Interviewer: The target is a polysaccharide deacetylase from a Bacteroidaceae bacterium.

Target sequence: MNPEEKAVYLTFDDGPIPEVTPWVLDVLDHYGIKATFFMVGDNIRKHPKEFEMVKARGHRLGNHTFNHFGGFRHGIRSYMENVEKANVYLQTDLFRPPHGWMKWSQYIVVKRKYRIVMWDLVTRDYSYRLNGRDVLLNVRKYARPGSIITFHDSLRSHDKLLYALPRAIEWLLSQGYEFKVFD

Starting minibinder: MEVDLDALLAAGRVREIREGGLLLVIVPVDGEPYVMPFSERAEDNREQVEESLEEFLEELREKARERRQ

Designer: Every structure and binding outcome here is computed, and none is measured.

Interviewer: Take P37H/R41Y. The binder's strand residue P37 rests against target M102, Y107 and M118, and its loop residue R41 pairs with target D120 near R144. Does this mutant have better affinity than the start?

Designer: Yes, better predicted affinity, so it becomes the template. H37 adds a backbone hydrogen bond to target G100 and touches W101, while Y41 lies against D120. Histidine has the backbone NH that proline lacks, and tyrosine removes a positive charge beside R144. Either could explain the gain.

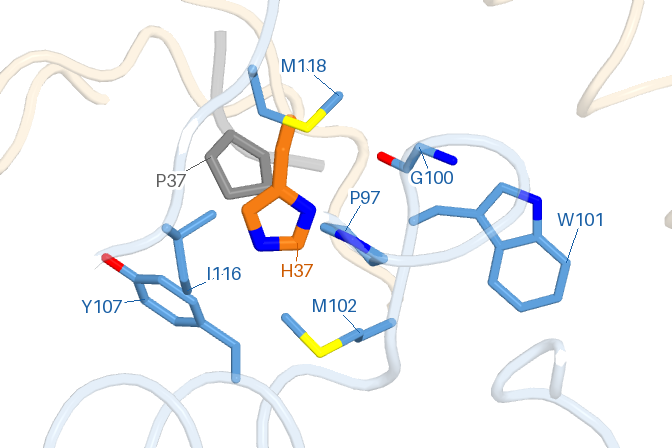
P37H near target G100, M102, Y107 and M118, with the old side chain gray, the new one orange and target residues blue. Here and below, any dashes link polar atoms that lie close in one sampled model; only those that persist from model to model count as bonds in the text.

Interviewer: Binder F38 touches target W119, and E59, on the second helix, hydrogen-bonds to target W101. Rate F38W/E59N: helps, hurts or neutral?

Designer: It hurts badly in the prediction, and the template stays. No reliable bound arrangement emerges, so there are no new contacts to read. Tryptophan may be too bulky, or asparagine too short to reach W101.

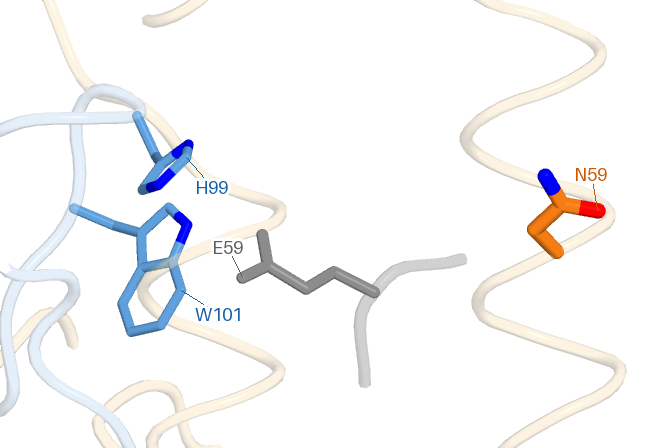
E59N laid onto the template's pose, near target H99 and W101.

Interviewer: Tell me whether L22M/N45W affects binding. Binder L22 sits against target I116 and M118, and loop residue N45 hydrogen-bonds to target D120, Y142 and R144.

Designer: It doesn't appear to in the model, so the template is unchanged. Neither new residue holds a lasting contact. Binder V25 and V27 now reach target W101, which may offset the losses.

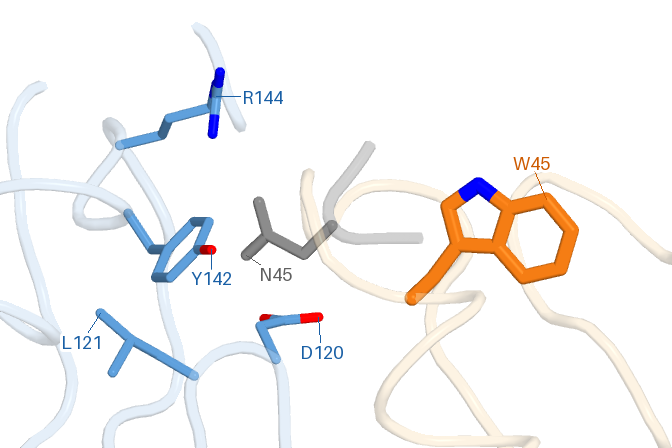
N45W near target D120, Y142 and R144.

Interviewer: Binder E55 forms a salt bridge with target R124 and a hydrogen bond with Y126, while E59 bonds to target W101. Does E55G/E59L improve on the template's affinity?

Designer: No, predicted affinity is poorer, and I leave it behind. G55 loses hold of the target, and L59 lies against target H99 and W101 without the hydrogen bond. Lost polar contacts are a plausible cause, and glycine also tends to loosen helices.

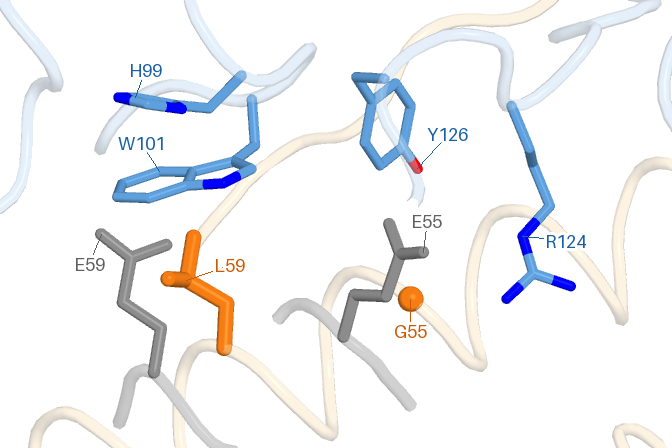
E55G and E59L near target H99, W101, R124 and Y126.

Interviewer: How do you rate N45D alone, at the asparagine that bonds to target D120, Y142 and R144?

Designer: It is predicted to hurt, so N45 stays. D45 still touches Y142 and gains a salt bridge with R144, but loses the bonds to the D120 and Y142 backbone. The tryptophan mutant gives those up without a net cost, so I suspect the negative charge near D120 is part of the problem.

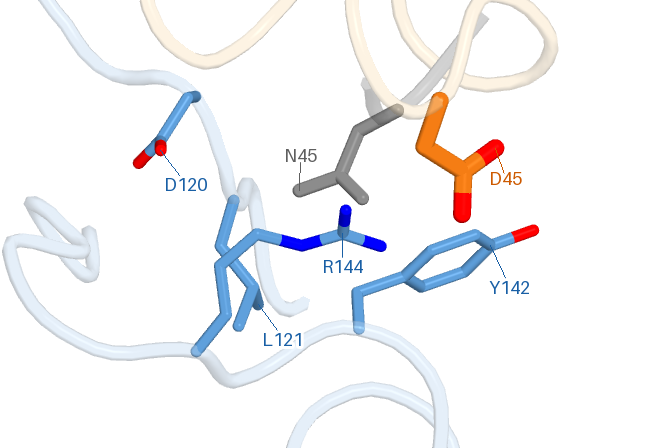
N45D near target D120, Y142 and R144.

Interviewer: Binder H37 bonds to the backbone of target G100 and sits among W101, M102, Y107 and M118. Does H37L affect binding?

Designer: It seems to: predicted binding improves greatly, and this is the new template. L37 keeps the same bond and neighbours, and binder L24 gains contact with target W104. The pocket is lined with methionines and aromatic rings, so leucine probably suits it better than polar histidine, while still offering the backbone NH.

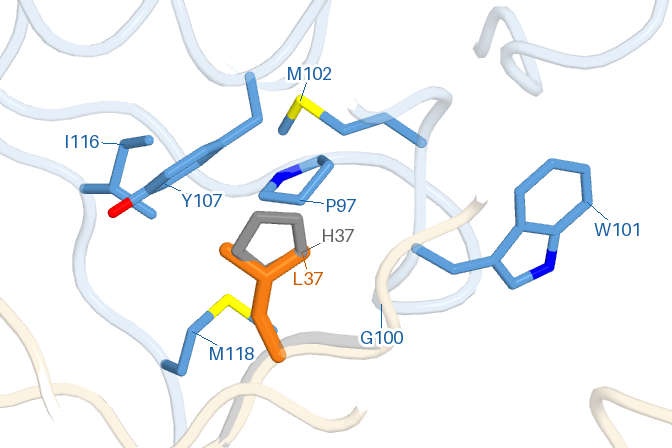
H37L among target G100, W101, M102, Y107 and M118.

Interviewer: Binder S39 pairs backbone to backbone with target W119 and touches D120. Does S39D give better affinity?

Designer: No, predicted affinity is about equal, and S39 remains. D39 keeps the pairing and reaches target I148, but sits near the like charge of D120. The backbone bond probably matters more than this side chain.

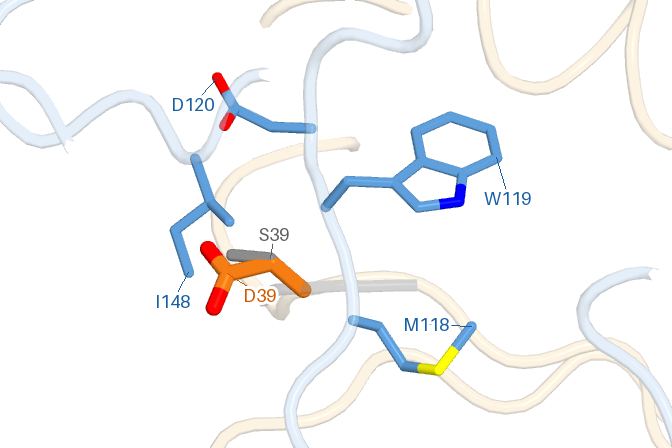
S39D near target W119, D120 and I148.

Interviewer: In this template, binder F38 only grazes target M118 and W119, and helix residue E66 pairs with target R73. Does F38L/E66D help or hurt?

Designer: It hurts in the prediction, so neither carries forward. L38 rests on W119, while D66 hardly reaches R73. The shorter acid may cost the salt bridge, though losing the phenyl ring could matter too.

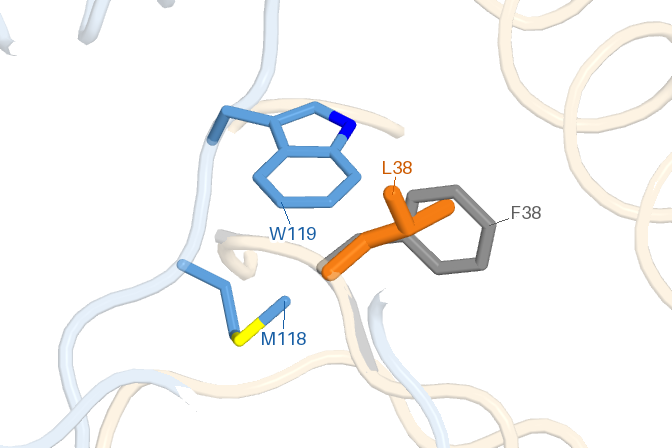
F38L near target M118 and W119.

Interviewer: Tell me whether E19K/E51P changes binding. Binder E19, on the first strand, bonds to target Y107 and pairs with K111, and helix residue E51 pairs with target R124.

Designer: It seems to: modelled binding weakens, and the template stands. K19 makes no steady contact, and P51 just brushes R124. Both salt bridges vanish. Lysine may also be repelled by K111, and proline may distort the helix.

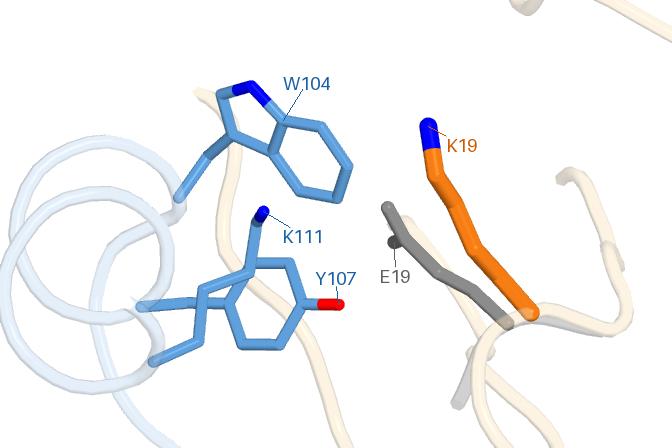
E19K near target W104, Y107 and K111.

Interviewer: Binder E47, on the second helix, pairs with target K141 and hydrogen-bonds to Y142. Is affinity better with E47D?

Designer: No, it is predicted to be about the same, so I keep E47. D47 retains the Y142 contacts without the salt bridge, which suggests that bridge contributes little.

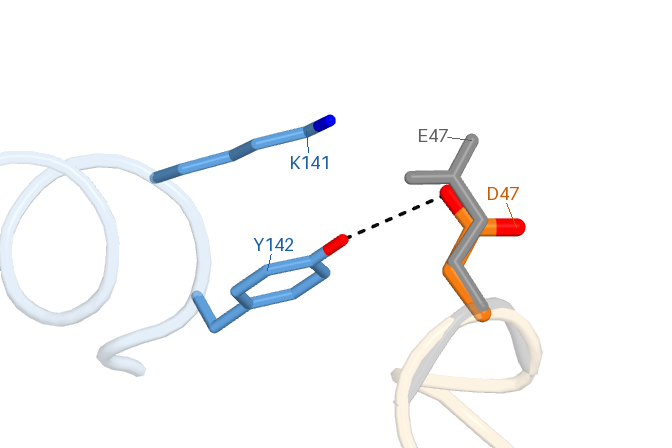
E47D near target K141 and Y142.

Interviewer: Rate L24Y/E47R. Binder strand residue L24 lies against target W104 and Y107, and E47 contacts target K141 and Y142.

Designer: It hurts greatly by prediction, and I drop it. Y24 keeps both neighbours and hydrogen-bonds to Y107, but binder E19 loses its hold on target Y107 and K111. R47 still bonds to Y142 while placing a positive charge beside K141. Crowding by tyrosine, charge repulsion or both could be responsible.

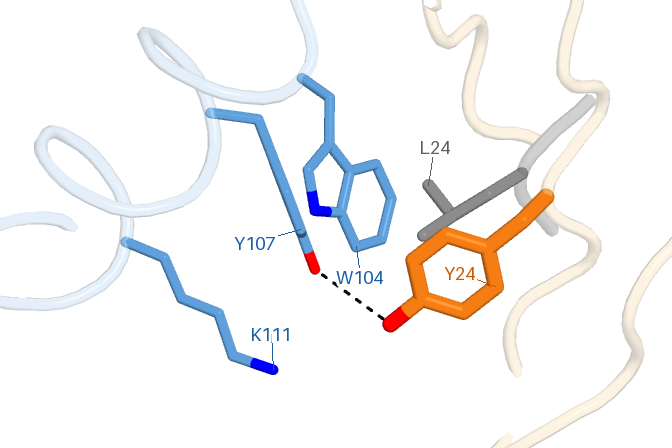
L24Y near target W104, Y107 and K111.

Interviewer: Binder loop residue D44 forms a salt bridge with target R144, and helix residue K63 touches target F72. Does D44R/K63L affect binding?

Designer: It seems to: predicted binding improves, making this the template. R44 pairs with target D120, lies along R144 and bonds to the P145 backbone, much as R41 does in the starting design. L63 rests against target R73. Regaining the D120 salt bridge may help, as may removing a positive charge near R73, but I can't separate them.

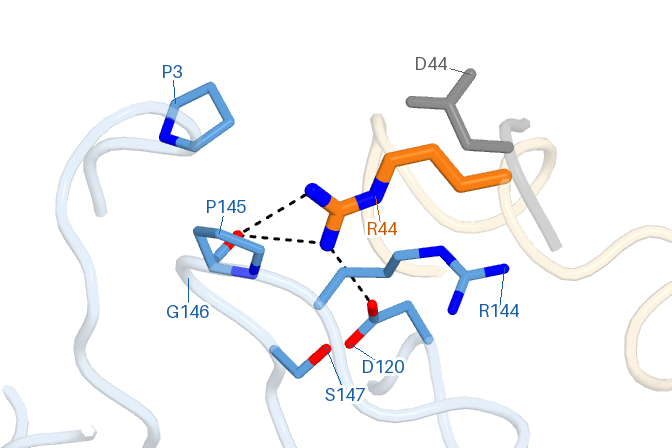
D44R near target D120, R144 and P145.

Interviewer: Binder strand residue V35 pairs with the backbone of target M102 and nestles against M102 and W104, while S39 pairs with target W119. Does V35K/S39A raise affinity?

Designer: No, predicted affinity is far poorer, and the template stays. The model cannot place this mutant with any certainty. Since position 39 tolerates aspartate, I suspect the lysine, which would put a charge on a hydrophobic patch, but alanine is not tested alone.

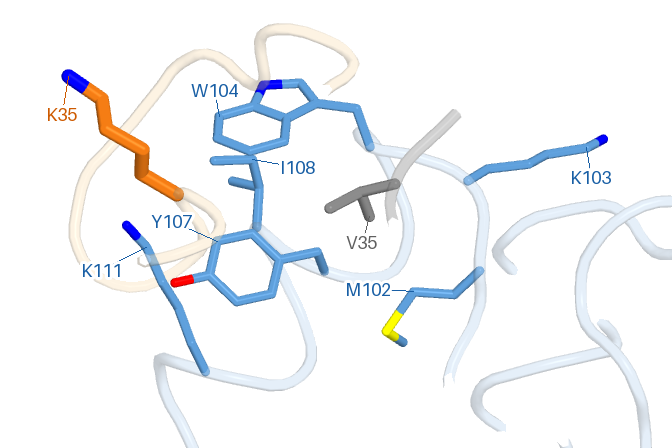
V35K laid onto the template's pose, near target M102, W104 and Y107.

Interviewer: How does S39D/E47D rate on this template? Binder S39 contacts target W119 and D120, and E47 contacts K141 and Y142.

Designer: Neutral in the prediction, so neither is adopted. D39 keeps its backbone bond and touches target M1 and I148. D47 holds Y142 and this time reaches K141, so either acid seems adequate.

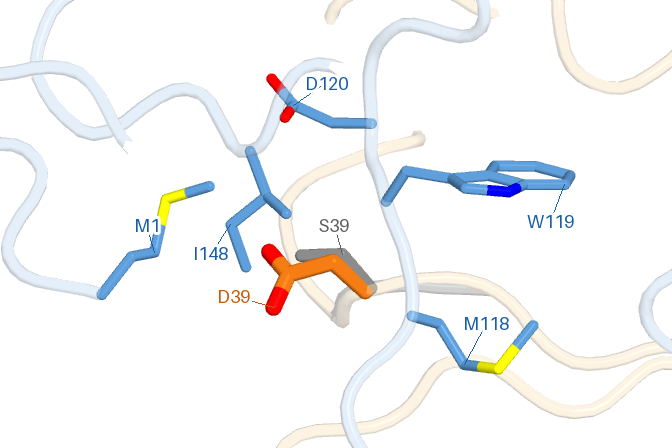
S39D near target M1, W119, D120 and I148.

Interviewer: Tell me whether S39D alone matters here, replacing the serine beside target W119 and D120.

Designer: It doesn't appear to change predicted binding, and serine stays. D39 again keeps the W119 backbone bond and touches I148. Binder Y34 gains contact with target W101 while F56 loses target F72, shifts that may cancel out.

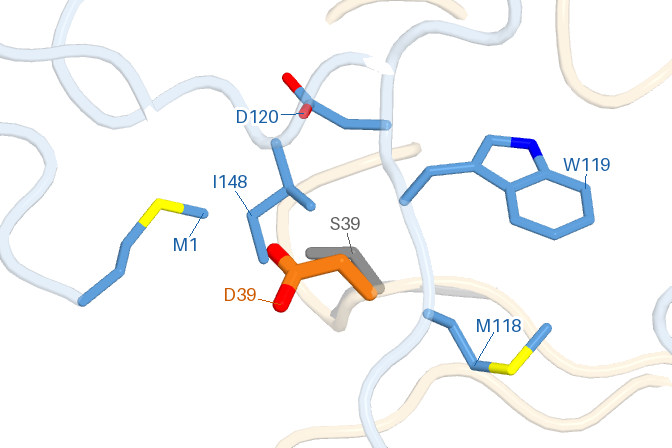
S39D near target M118, W119, D120 and I148.

Interviewer: Binder strand residue P33 rests on target W104 and bonds to its backbone. Does P33D give better affinity?

Designer: No, computed affinity is about equal, and the template is unchanged. D33 keeps both interactions. Proline can only accept a backbone hydrogen bond, through its carbonyl, and aspartate presumably does the same.

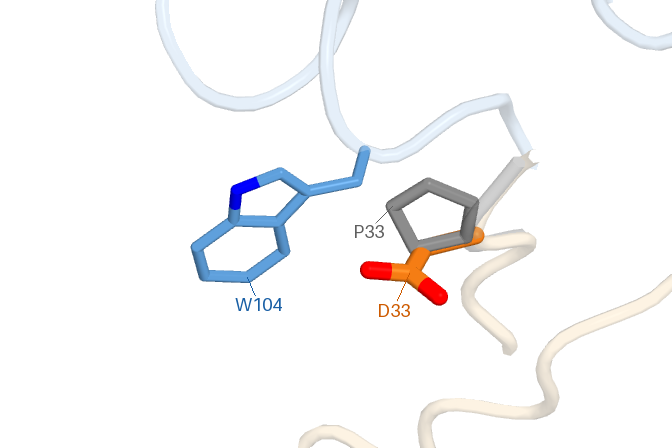
P33D beside target W104.

Interviewer: Rate R13A/S39D. Binder loop residue R13 has no lasting target contact, and S39 adjoins target W119 and D120.

Designer: Neutral again in the prediction, so the template stays. A13 is also clear of the target, and D39 keeps its backbone bond while touching target M1 and I148. Position 13 seems to lie outside the interface.

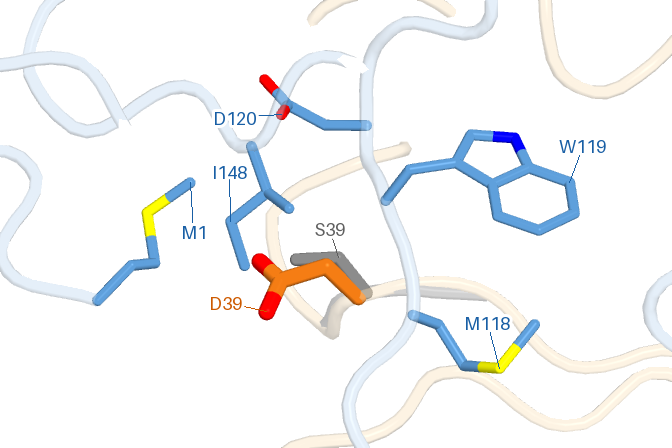
S39D near target M1, M118, W119 and I148.

Interviewer: Which design is best overall?

Designer: The one carrying P37L/R41Y/D44R/K63L relative to the start. It is predicted to bind far better, with a confidently modelled interface.

Final sequence: MEVDLDALLAAGRVREIREGGLLLVIVPVDGEPYVMLFSEYAERNREQVEESLEEFLEELRELARERRQ

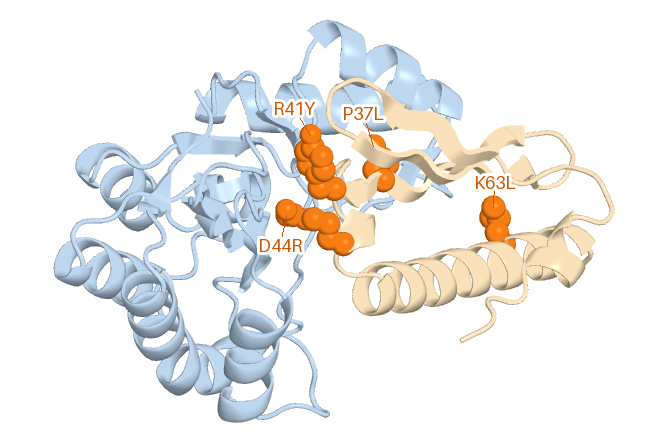
The whole final complex, with the target pale blue, the binder pale orange and side chains that differ from the start as orange spheres.

Interviewer: What does this target want from a binder?

Designer: The predictions favor a strand whose positions 33, 35, 37 and 39 bond to the backbone of target W104, M102, G100 and W119. The clearest single lesson is a hydrophobic side chain with a backbone NH at 37, leucine being the best tried. Binder L24, V35 and F38 are worth keeping hydrophobic and at their present size, though that evidence comes from paired mutations. Positions 33 and 39 tolerate aspartate.

Around that core, the predictions favor glutamates at binder 19, 51, 55, 59 and 66, facing target K111, R124 and R73, and either acid at 47 near K141. In the loop they favor R44 opposite target D120 and an uncharged residue at 45. Y41 and L63 each arrive with another mutation, so their own value is uncertain.

They argue against aspartate at 45 and, less directly, against a charge at 35, positive residues facing target K111 or K141, and glycine or proline in the helix facing target R124.